# Interface edits in a nanobody designed against a Ryr domain protein

## The starting design and its pose

The starting design was a 116-residue nanobody (VHH) directed at a ryanodine receptor Ryr domain-containing protein from Caudoviricetes sp.

Target sequence, possibly a single domain of the protein: MAEIGGPVVNLSDDEIRLELLKLAHISLHEEYNFNREQQTWIWDAKVRNCLSNNTPVPEHPGYVSHPTDKDTVKRAKLFSEFIFGGK

Starting nanobody sequence: QVQLQESGGGLVQAGGSLRLSCVASGRTLSRLFTVWFRQAPGKERKFVAAILGSNTLYAESVKGRFTISRDNAKNTVHLQMNSLKPEDTAVYYCHSLDDYSYEEYWGKGTQVTVSS

Modelled complex:
Amino acid sequence: MAEIGGPVVNLSDDEIRLELLKLAHISLHEEYNFNREQQTWIWDAKVRNCLSNNTPVPEHPGYVSHPTDKDTVKRAKLFSEFIFGGK
Amino acid sequence: QVQLQESGGGLVQAGGSLRLSCVASGRTLSRLFTVWFRQAPGKERKFVAAILGSNTLYAESVKGRFTISRDNAKNTVHLQMNSLKPEDTAVYYCHSLDDYSYEEYWGKGTQVTVSS
């Protein structure tokens, strides 16, 4: 909550762009975590249903890939374009 | 079809407060990157504040005076504007981005006028 340290200064557009990079990182990882939880939930339910019905459990379809640094940069550019109109 | 509607603008004395609202229909705002911009006559549109999930970001000129928030039950994003100054006079726009589909949604703006 309280910030102790250096003075608060006016942020340039470049400082705002740096904050957008942080936001892009957070957004991608929150979505990844949500999708991973959803995939786990769906798979657990499918396995329980197969066991209850004495049917074979199918091959797991795989999980979503973890975000990369390239994904983060791409999303940060999207946010920057949205705020600054491509500048 | 998704539509955004701003409200809460008006005329207010310097030092006063206003609360802007941005209501969405057809789409939830809880997962969208929602931004308030403002545009004064003859000036470029400028970033004011943004919200995505629980994360907020403010232009330095409004930090400490303005607060952006979201009410998921009413599907509304608010901009609470305190300690208003004549230089805050502008049309305020609510603008949202779905950063996965790249769809953008716009409001028509609401006028805020701060008299000295």
């Amino acid at each position: 909550m309280a910030e102790i340290g250096g003075p608060v200064v006016n942020l340039s557009d470049d400082e705002i762009r740096l904050e957008l990079l942080k936001l892009a990182h957070i957004s991608l990882h929150e979505e990844y975590n949500f999708n991973r939880e959803q995939q786990t939930w769906i798979w657990d339910a499918k396995v329980r249903n197969c066991l209850s019905n004495n049917t074979p459990v199918p091959e797991h379809p795989g999980y979503v890939s973890h975000p990369t640094d390239k994904d983060t940069v791409k999303r940060a550019k999207l946010f920057s374009e949205f705020i600054f109109g491509g500048k | 079809q998704v539509q955004l509607q701003e409200s809460g603008g008006g005329l207010v004395q310097a030092g006063g407060s206003l609360r802007l609202s941005c209501v969405a229909s057809g789409r939830t705002l809880s997962r969208l990157f929602t931004v308030w911009f403002r545009q004064a006559p003859g000036k470029e549109r400028k970033f004011v504040a943004a919200i995505l999930g629980s994360n907020t970001l403010y232009a330095e000129s409004v930090k400490g005076r303005f607060t952006i928030s979201r009410d998921n039950a009413k599907n509304t994003v608010h901009l609470q504007m305190n300690s208003l100054k004549p230089e805050d006079t502008a049309v305020y726009y609510c603008h949202s981005l779905d950063d996965y589909s790249y769809e953008e949604y716009w409001g028509k703006g609401t006028q805020v006028t701060v008299s000295s």

All structures and binding outcomes here were computed, reflecting the predicted quality of the interface without experimental support. Numbering runs sequentially along each chain and follows no antibody scheme. Residues belong to the nanobody unless assigned to the target.

The nanobody sat against a helical, largely hydrophobic surface. Phe33 of CDR1 lay among target Leu23, Phe79, Phe82 and Ile83, while Leu97 of CDR3 met target Leu78, Phe79 and Phe82. Val35, His95 and Glu104 also bordered target Phe82, and the framework residues Phe37 and Phe47 rested on target Ile83. CDR2 covered target Glu19, Leu20 and Leu23. Polar contacts came from CDR3, where Asp99 formed a salt bridge with target Arg75, Tyr100 hydrogen-bonded to target Glu31 and Arg75, and Tyr102 to target Lys74.

Each mutant was made from the best design so far, called the baseline, and compared with it. Edits were carried forward only when a mutant became the new baseline.

## H95L and L97F

The CDR3 pair H95L and L97F was predicted to impair binding. Both original residues had touched target Phe82, with Leu97 also reaching target Leu78 and Phe79, but the mutant could not be placed reliably. A rigid phenyl ring may have been too bulky for the leucine's place, although the two edits were not separated.

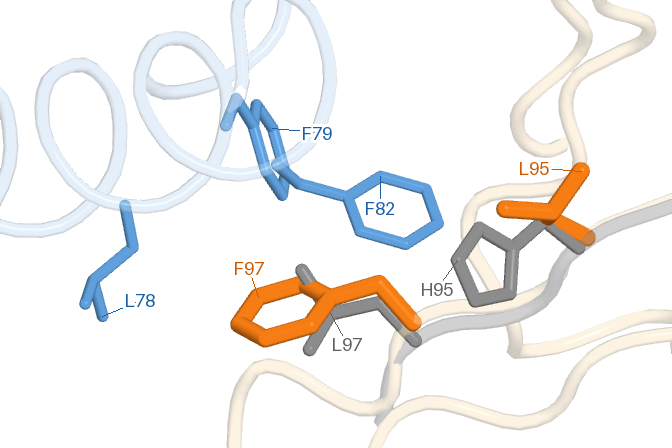
L97F and H95L beside target Leu78, Phe79 and Phe82, with old side chains in gray, new ones in orange and target residues in blue. These views use one predicted model apiece and draw its polar contacts as dashes; a bond that most other predictions lack is treated as absent in the text.

## F33Y and Y100S

With F33Y and Y100S, predicted binding was far weaker, and the mutant's pose was uncertain. The first edit added a hydroxyl to a ring that had been surrounded by nonpolar side chains. The second left a residue probably too short for the hydrogen bonds Tyr100 had made to target Glu31 and Arg75. Either could have been costly.

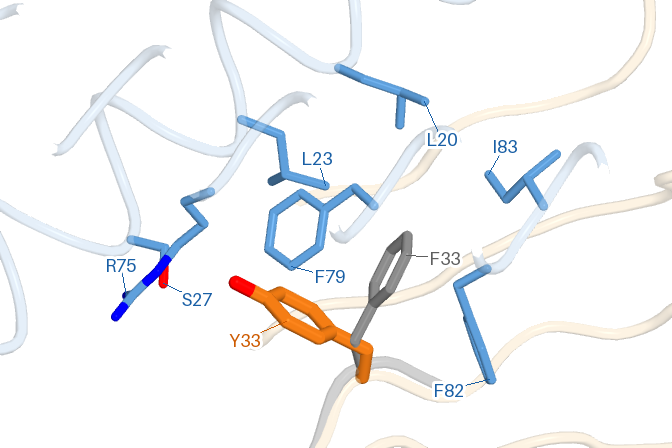
F33Y laid onto the baseline pose, among target residues including Leu23, Phe79, Phe82 and Ile83.

## R31Y and F33L

The mutant carrying R31Y and F33L in CDR1 was expected to be a weaker binder. Arg31 had made no consistent contact, whereas Phe33 had occupied the middle of the hydrophobic patch. No dependable pose emerged, but leucine may have filled the space beside target Phe79 and Phe82 less completely than the ring.

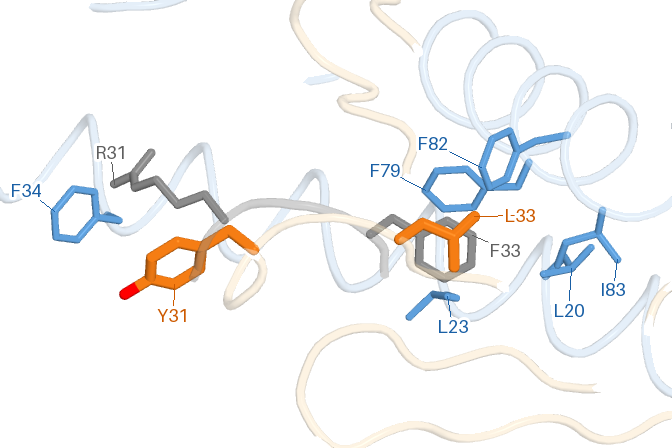
F33L and R31Y with target Leu20, Leu23, Phe34, Phe79, Phe82 and Ile83.

## R31L and F33M

R31L with F33M was predicted to diminish binding sharply. Arg31 again had no lasting contact to lose, and the new contacts could not be established. Methionine is hydrophobic but flexible, so the result suggested that the patch around target Phe79 needed the shape of Phe33 as well as its nonpolar character.

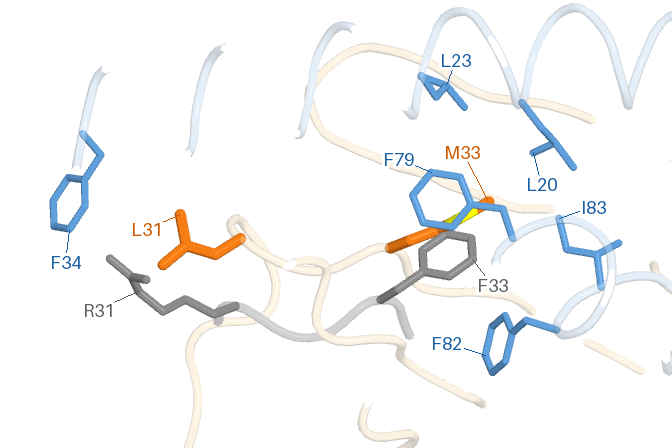
F33M and R31L shown with target residues including Leu23, Phe34, Phe79 and Phe82.

## N55K and L57K

Introducing N55K and L57K into CDR2 made predicted binding much weaker. Asn55 had rested against target Leu23, and Leu57 against target Glu19 and Leu20, while the mutant had no well-defined placement. Although lysine can pair with glutamate, the cost of bringing two charges against the target's leucines may have outweighed any such attraction.

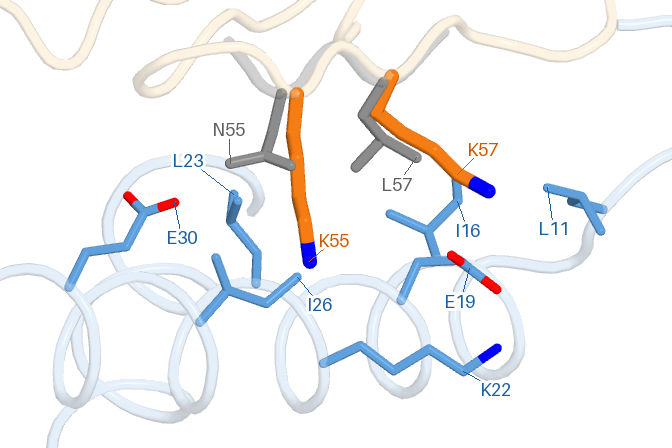
L57K and N55K overlaid on the baseline pose, with target residues including Glu19, Lys22, Leu23 and Glu30.

## H95A

The single edit H95A was predicted to improve binding, and this mutant became the baseline. Alanine kept the contact that histidine had made with target Phe82, and framework Phe37 now reached the same residue. Removing a bulky, partly polar side chain from CDR3 plausibly let that target phenylalanine settle more comfortably against the nanobody.

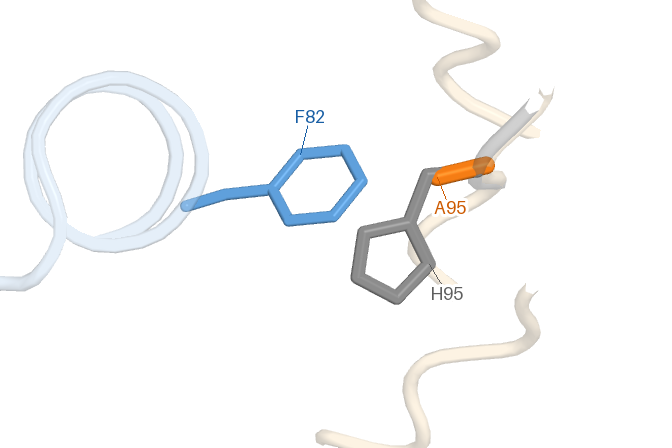
H95A next to target Phe82.

## F33V and L97P

F33V and L97P gave a mutant expected to be a far weaker binder. Phe33 and Leu97 had jointly covered target Phe79 and Phe82, and where their replacements lay remained unclear. Both were smaller and probably covered less, while proline may also have distorted the CDR3 backbone.

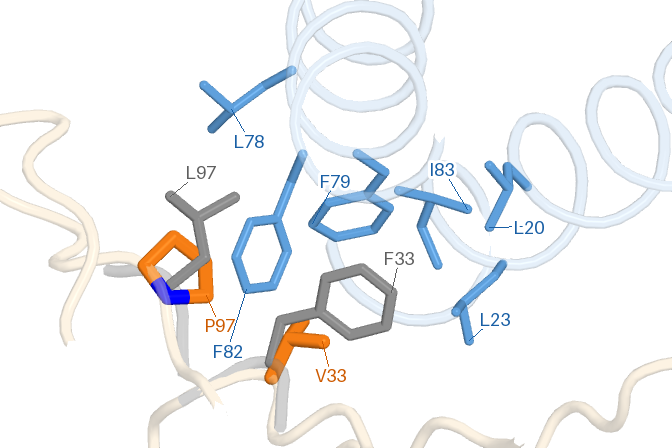
F33V and L97P placed on the baseline pose, with target Leu20, Leu23, Leu78, Phe79, Phe82 and Ile83.

## S54G and A95H

Combining S54G with the reversion A95H was predicted to diminish binding. Position 54 in CDR2 had no persistent contact as either serine or glycine. The restored histidine still touched target Phe82, but Phe37 no longer did. This mirrored the H95A mutant and pointed to position 95, without excluding an effect of the glycine.

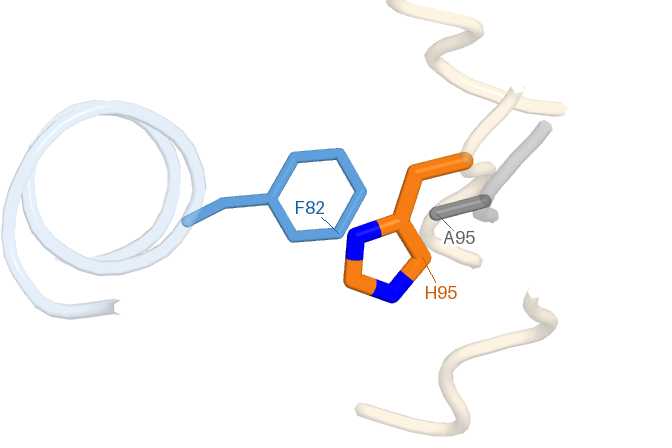
The reversion A95H beside target Phe82.

## V35I

With V35I alone, the nanobody was expected to be a weaker binder. Isoleucine at this CDR1 position met target Phe82 and Ile83 just as valine had, yet Phe37 lost its contact with target Phe82. The space around that ring appeared too tight to accommodate even one more carbon comfortably.

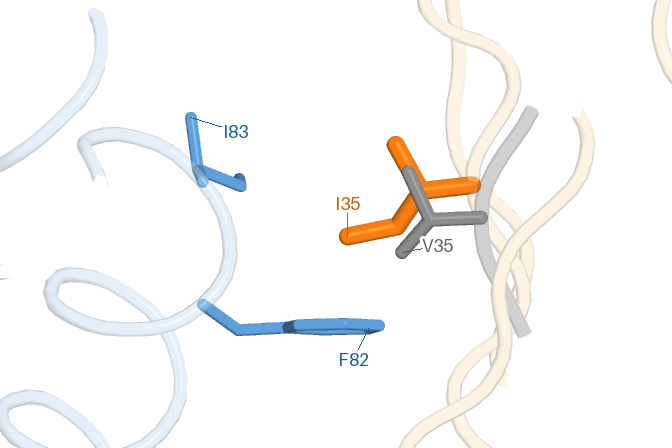
V35I against target Phe82 and Ile83.

## F33W and L97E

F33W and L97E together were predicted to impair binding severely. The original residues had shared target Phe79 and Phe82, and no trustworthy arrangement was found for their replacements. Tryptophan may have overfilled the site, while glutamate would have brought a charge onto a nonpolar surface.

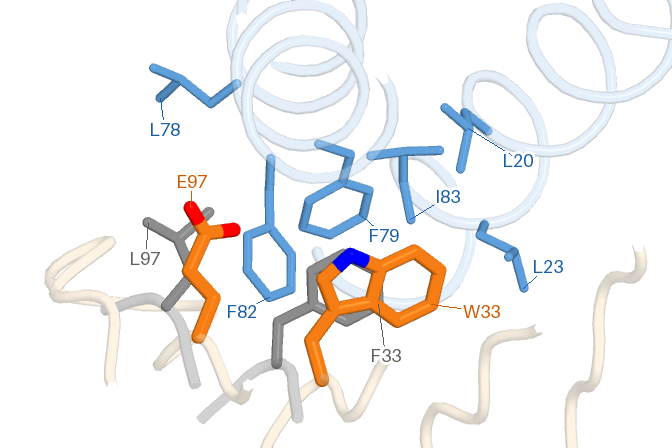
F33W and L97E with target Leu20, Leu23, Leu78, Phe79, Phe82 and Ile83.

## R31A and F33H

Pairing R31A with F33H was expected to give a much weaker binder. In the baseline, Arg31 only grazed target Phe34, while Phe33 held its central hydrophobic contacts. The mutant's position was unresolved. Histidine retains a flat ring, but its smaller size and polar nitrogens probably made it a poor partner for this patch.

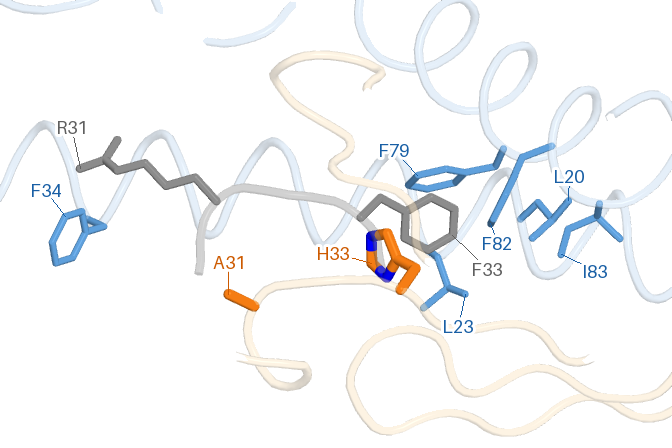
F33H and R31A near target residues including Leu23, Phe34, Phe79 and Ile83.

## A95V and E104F

After the CDR3 edits A95V and E104F, predicted binding was far weaker. Ala95 and Glu104 had both flanked target Phe82, and the mutant could not be positioned with confidence. Both edits added hydrophobic bulk around that ring, so crowding was a reasonable explanation, though neither could be blamed individually.

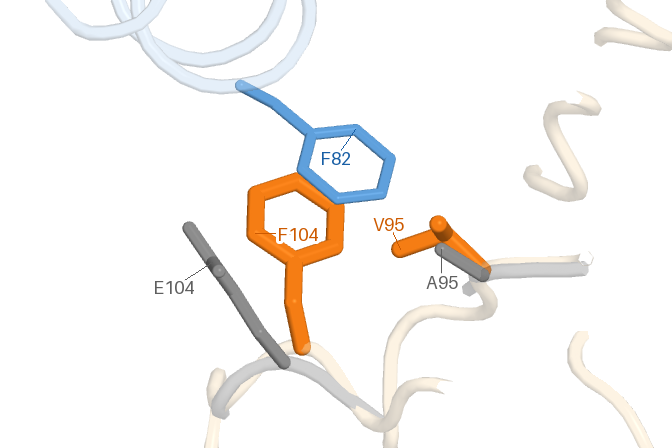
E104F and A95V superimposed on the baseline pose at target Phe82.

## F33A

On its own, F33A was predicted to diminish binding greatly. A methyl group could hardly span target Leu23, Phe79, Phe82 and Ile83 as the phenyl ring had, and the mutant's placement was doubtful. Because it isolated position 33, this mutant supplied direct evidence that the predicted interface depended on the phenylalanine.

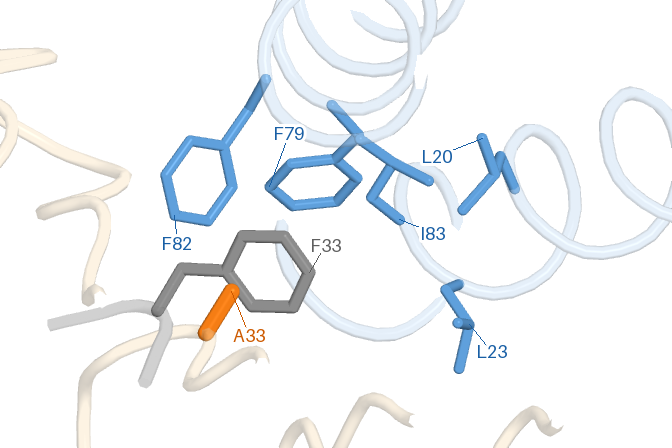
F33A amid target Leu20, Leu23, Phe79, Phe82 and Ile83.

## T28N and L57V

T28N with L57V was predicted to boost binding, and both edits joined H95A in the baseline. Position 28 in CDR1 had no regular contact before or after. Val57 kept leucine's contact with target Glu19 but exchanged target Leu20 for Leu23. Meanwhile, Phe33 picked up target Leu20, and Phe37 lost target Phe82. The shorter CDR2 side chain may have allowed a closer fit, though its contribution was not isolated.

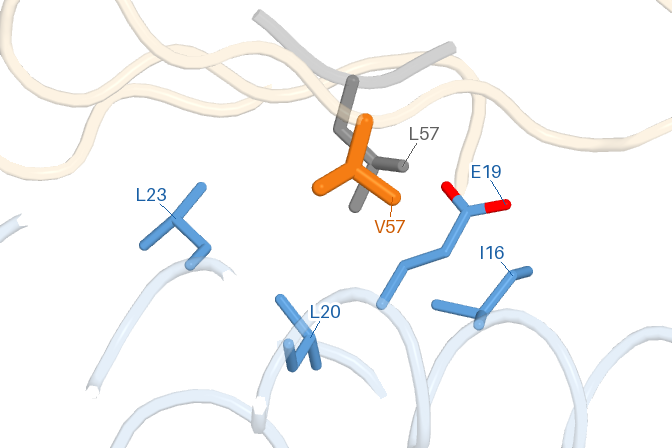
L57V beside target Ile16, Glu19, Leu20 and Leu23.

## F33L and A95H

The mutant with F33L and A95H was expected to be a far weaker binder. Phe33 had contacted target Leu20, Phe79, Phe82 and Ile83, and Ala95 had met target Phe82, but the new contacts could not be determined. Each edit had appeared in an earlier unfavorable pair, and together they may have underfilled one site while crowding the other.

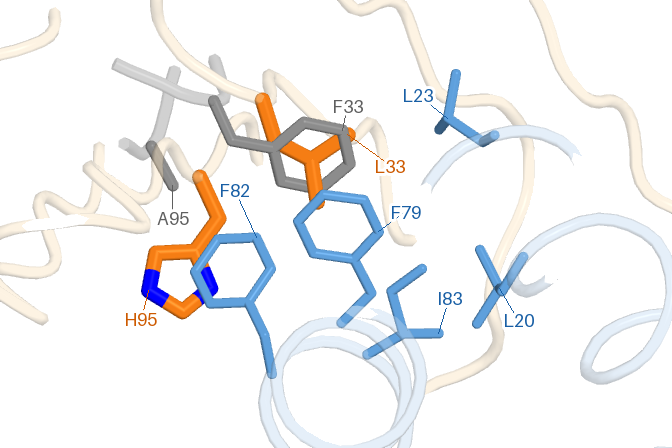
F33L and A95H with target Leu20, Leu23, Phe79, Phe82 and Ile83.

## Y58G and S96G

Y58G in CDR2 and S96G in CDR3 were predicted to impair binding. Tyr58 had only brushed target Ile16, and Ser96 target Phe82, and the glycines made similarly faint contacts. The pose nevertheless shifted. Among other changes, Arg19 gained a salt bridge with target Glu3, while Val35 left target Ile83 and Asn55 lost a hydrogen bond to target Glu30. Glycine's flexibility may have loosened the backbone supporting neighboring interface residues.

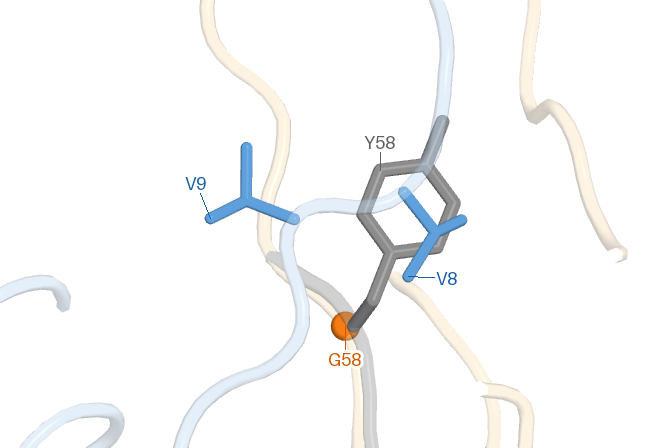
Y58G near target Val8 and Val9, with the baseline nanobody laid onto the mutant's pose.

## S54I and D99E

S54I with D99E left predicted binding about the same, and the baseline was retained. Position 54 skimmed target Glu30 with either side chain. Glu99 preserved the salt bridge with target Arg75 but lost target Phe79 and approached the like charge of target Glu31, while Phe33 lost target Leu20. New packing of Glu99 against target Arg75 may have offset these costs.

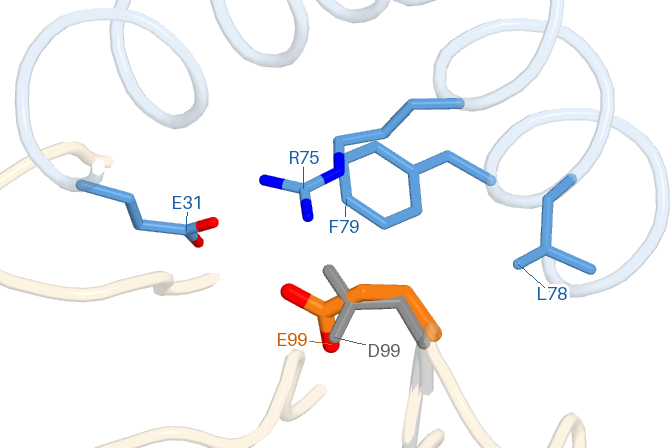
D99E with target Glu31, Arg75, Leu78 and Phe79.

## N55I and D99Y

For N55I with D99Y, predicted binding was weaker. Ile55 kept target Leu23 and added target Ile26, but gave up the hydrogen bond to target Glu30. Tyr99 replaced the salt bridge with a hydrogen bond to target Glu31 and lay across target Arg75, Leu78 and Phe79. Elsewhere, Phe33 lost target Leu20 and Leu97 lost target Phe79, suggesting that the added peripheral contacts came at the expense of central packing.

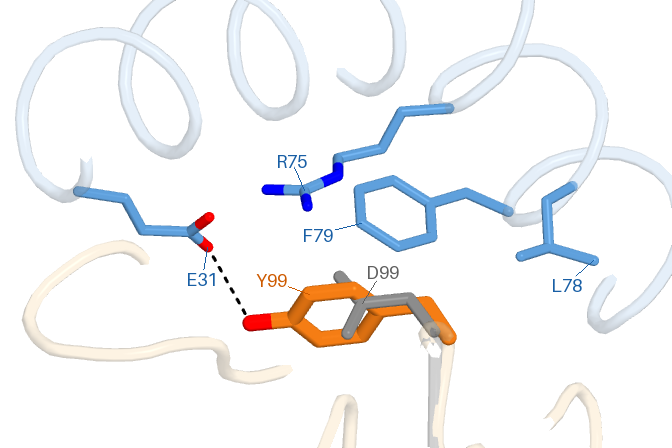
D99Y beside target Glu31, Arg75, Leu78 and Phe79.

## R31K and D99P

R31K with D99P was predicted to improve binding, and the mutant became the baseline. Neither arginine nor lysine at position 31 held a consistent contact. Pro99 rested against target Arg75 and Phe79, without aspartate's salt bridge. Its compact ring may have suited the edge of the hydrophobic patch and steadied CDR3, although a contribution from Lys31 could not be excluded.

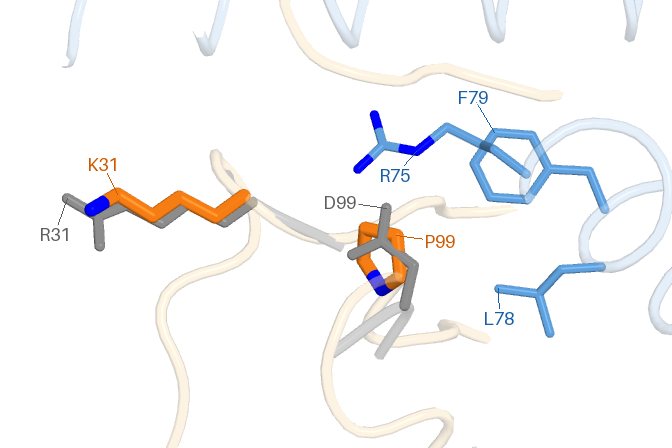
D99P and R31K shown with target Arg75, Leu78 and Phe79.

## The design with T28N, R31K, L57V, H95A and D99P

The best design overall carried these five edits. It had a confidently modelled interface and was expected to be a far stronger binder than the starting nanobody.

Final nanobody sequence: QVQLQESGGGLVQAGGSLRLSCVASGRNLSKLFTVWFRQAPGKERKFVAAILGSNTVYAESVKGRFTISRDNAKNTVHLQMNSLKPEDTAVYYCASLDPYSYEEYWGKGTQVTVSS

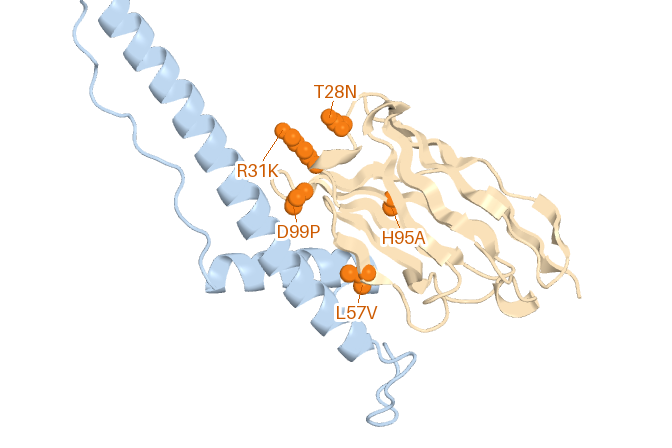
The final complex, with the target in pale blue, the nanobody in pale orange and side chains differing from the start as orange spheres.

## What the predictions favored

The predictions favored a close hydrophobic fit to target Leu20, Leu23, Leu78, Phe79, Phe82 and Ile83. Phenylalanine at position 33 was the clearest requirement, since every mutant replacing it had weaker predicted binding. Leucine at 97 appeared important too, though it was changed only in pairs. Beside target Phe82, smaller side chains were preferred, with alanine over histidine at 95 and valine over isoleucine at 35.

At the edges, the favored combinations held compact nonpolar residues, with Val57 against target Glu19 and Leu23, and Pro99 against target Arg75 and Phe79. The salt bridge at 99 was dispensable, while Asn55, Tyr100 and Tyr102 supplied the final hydrogen bonds. Largely on the evidence of paired edits, the predictions argued against extra bulk around target Phe82, charges facing the hydrophobic patch, a large ring at 99, and glycines at the supporting positions 58 and 96.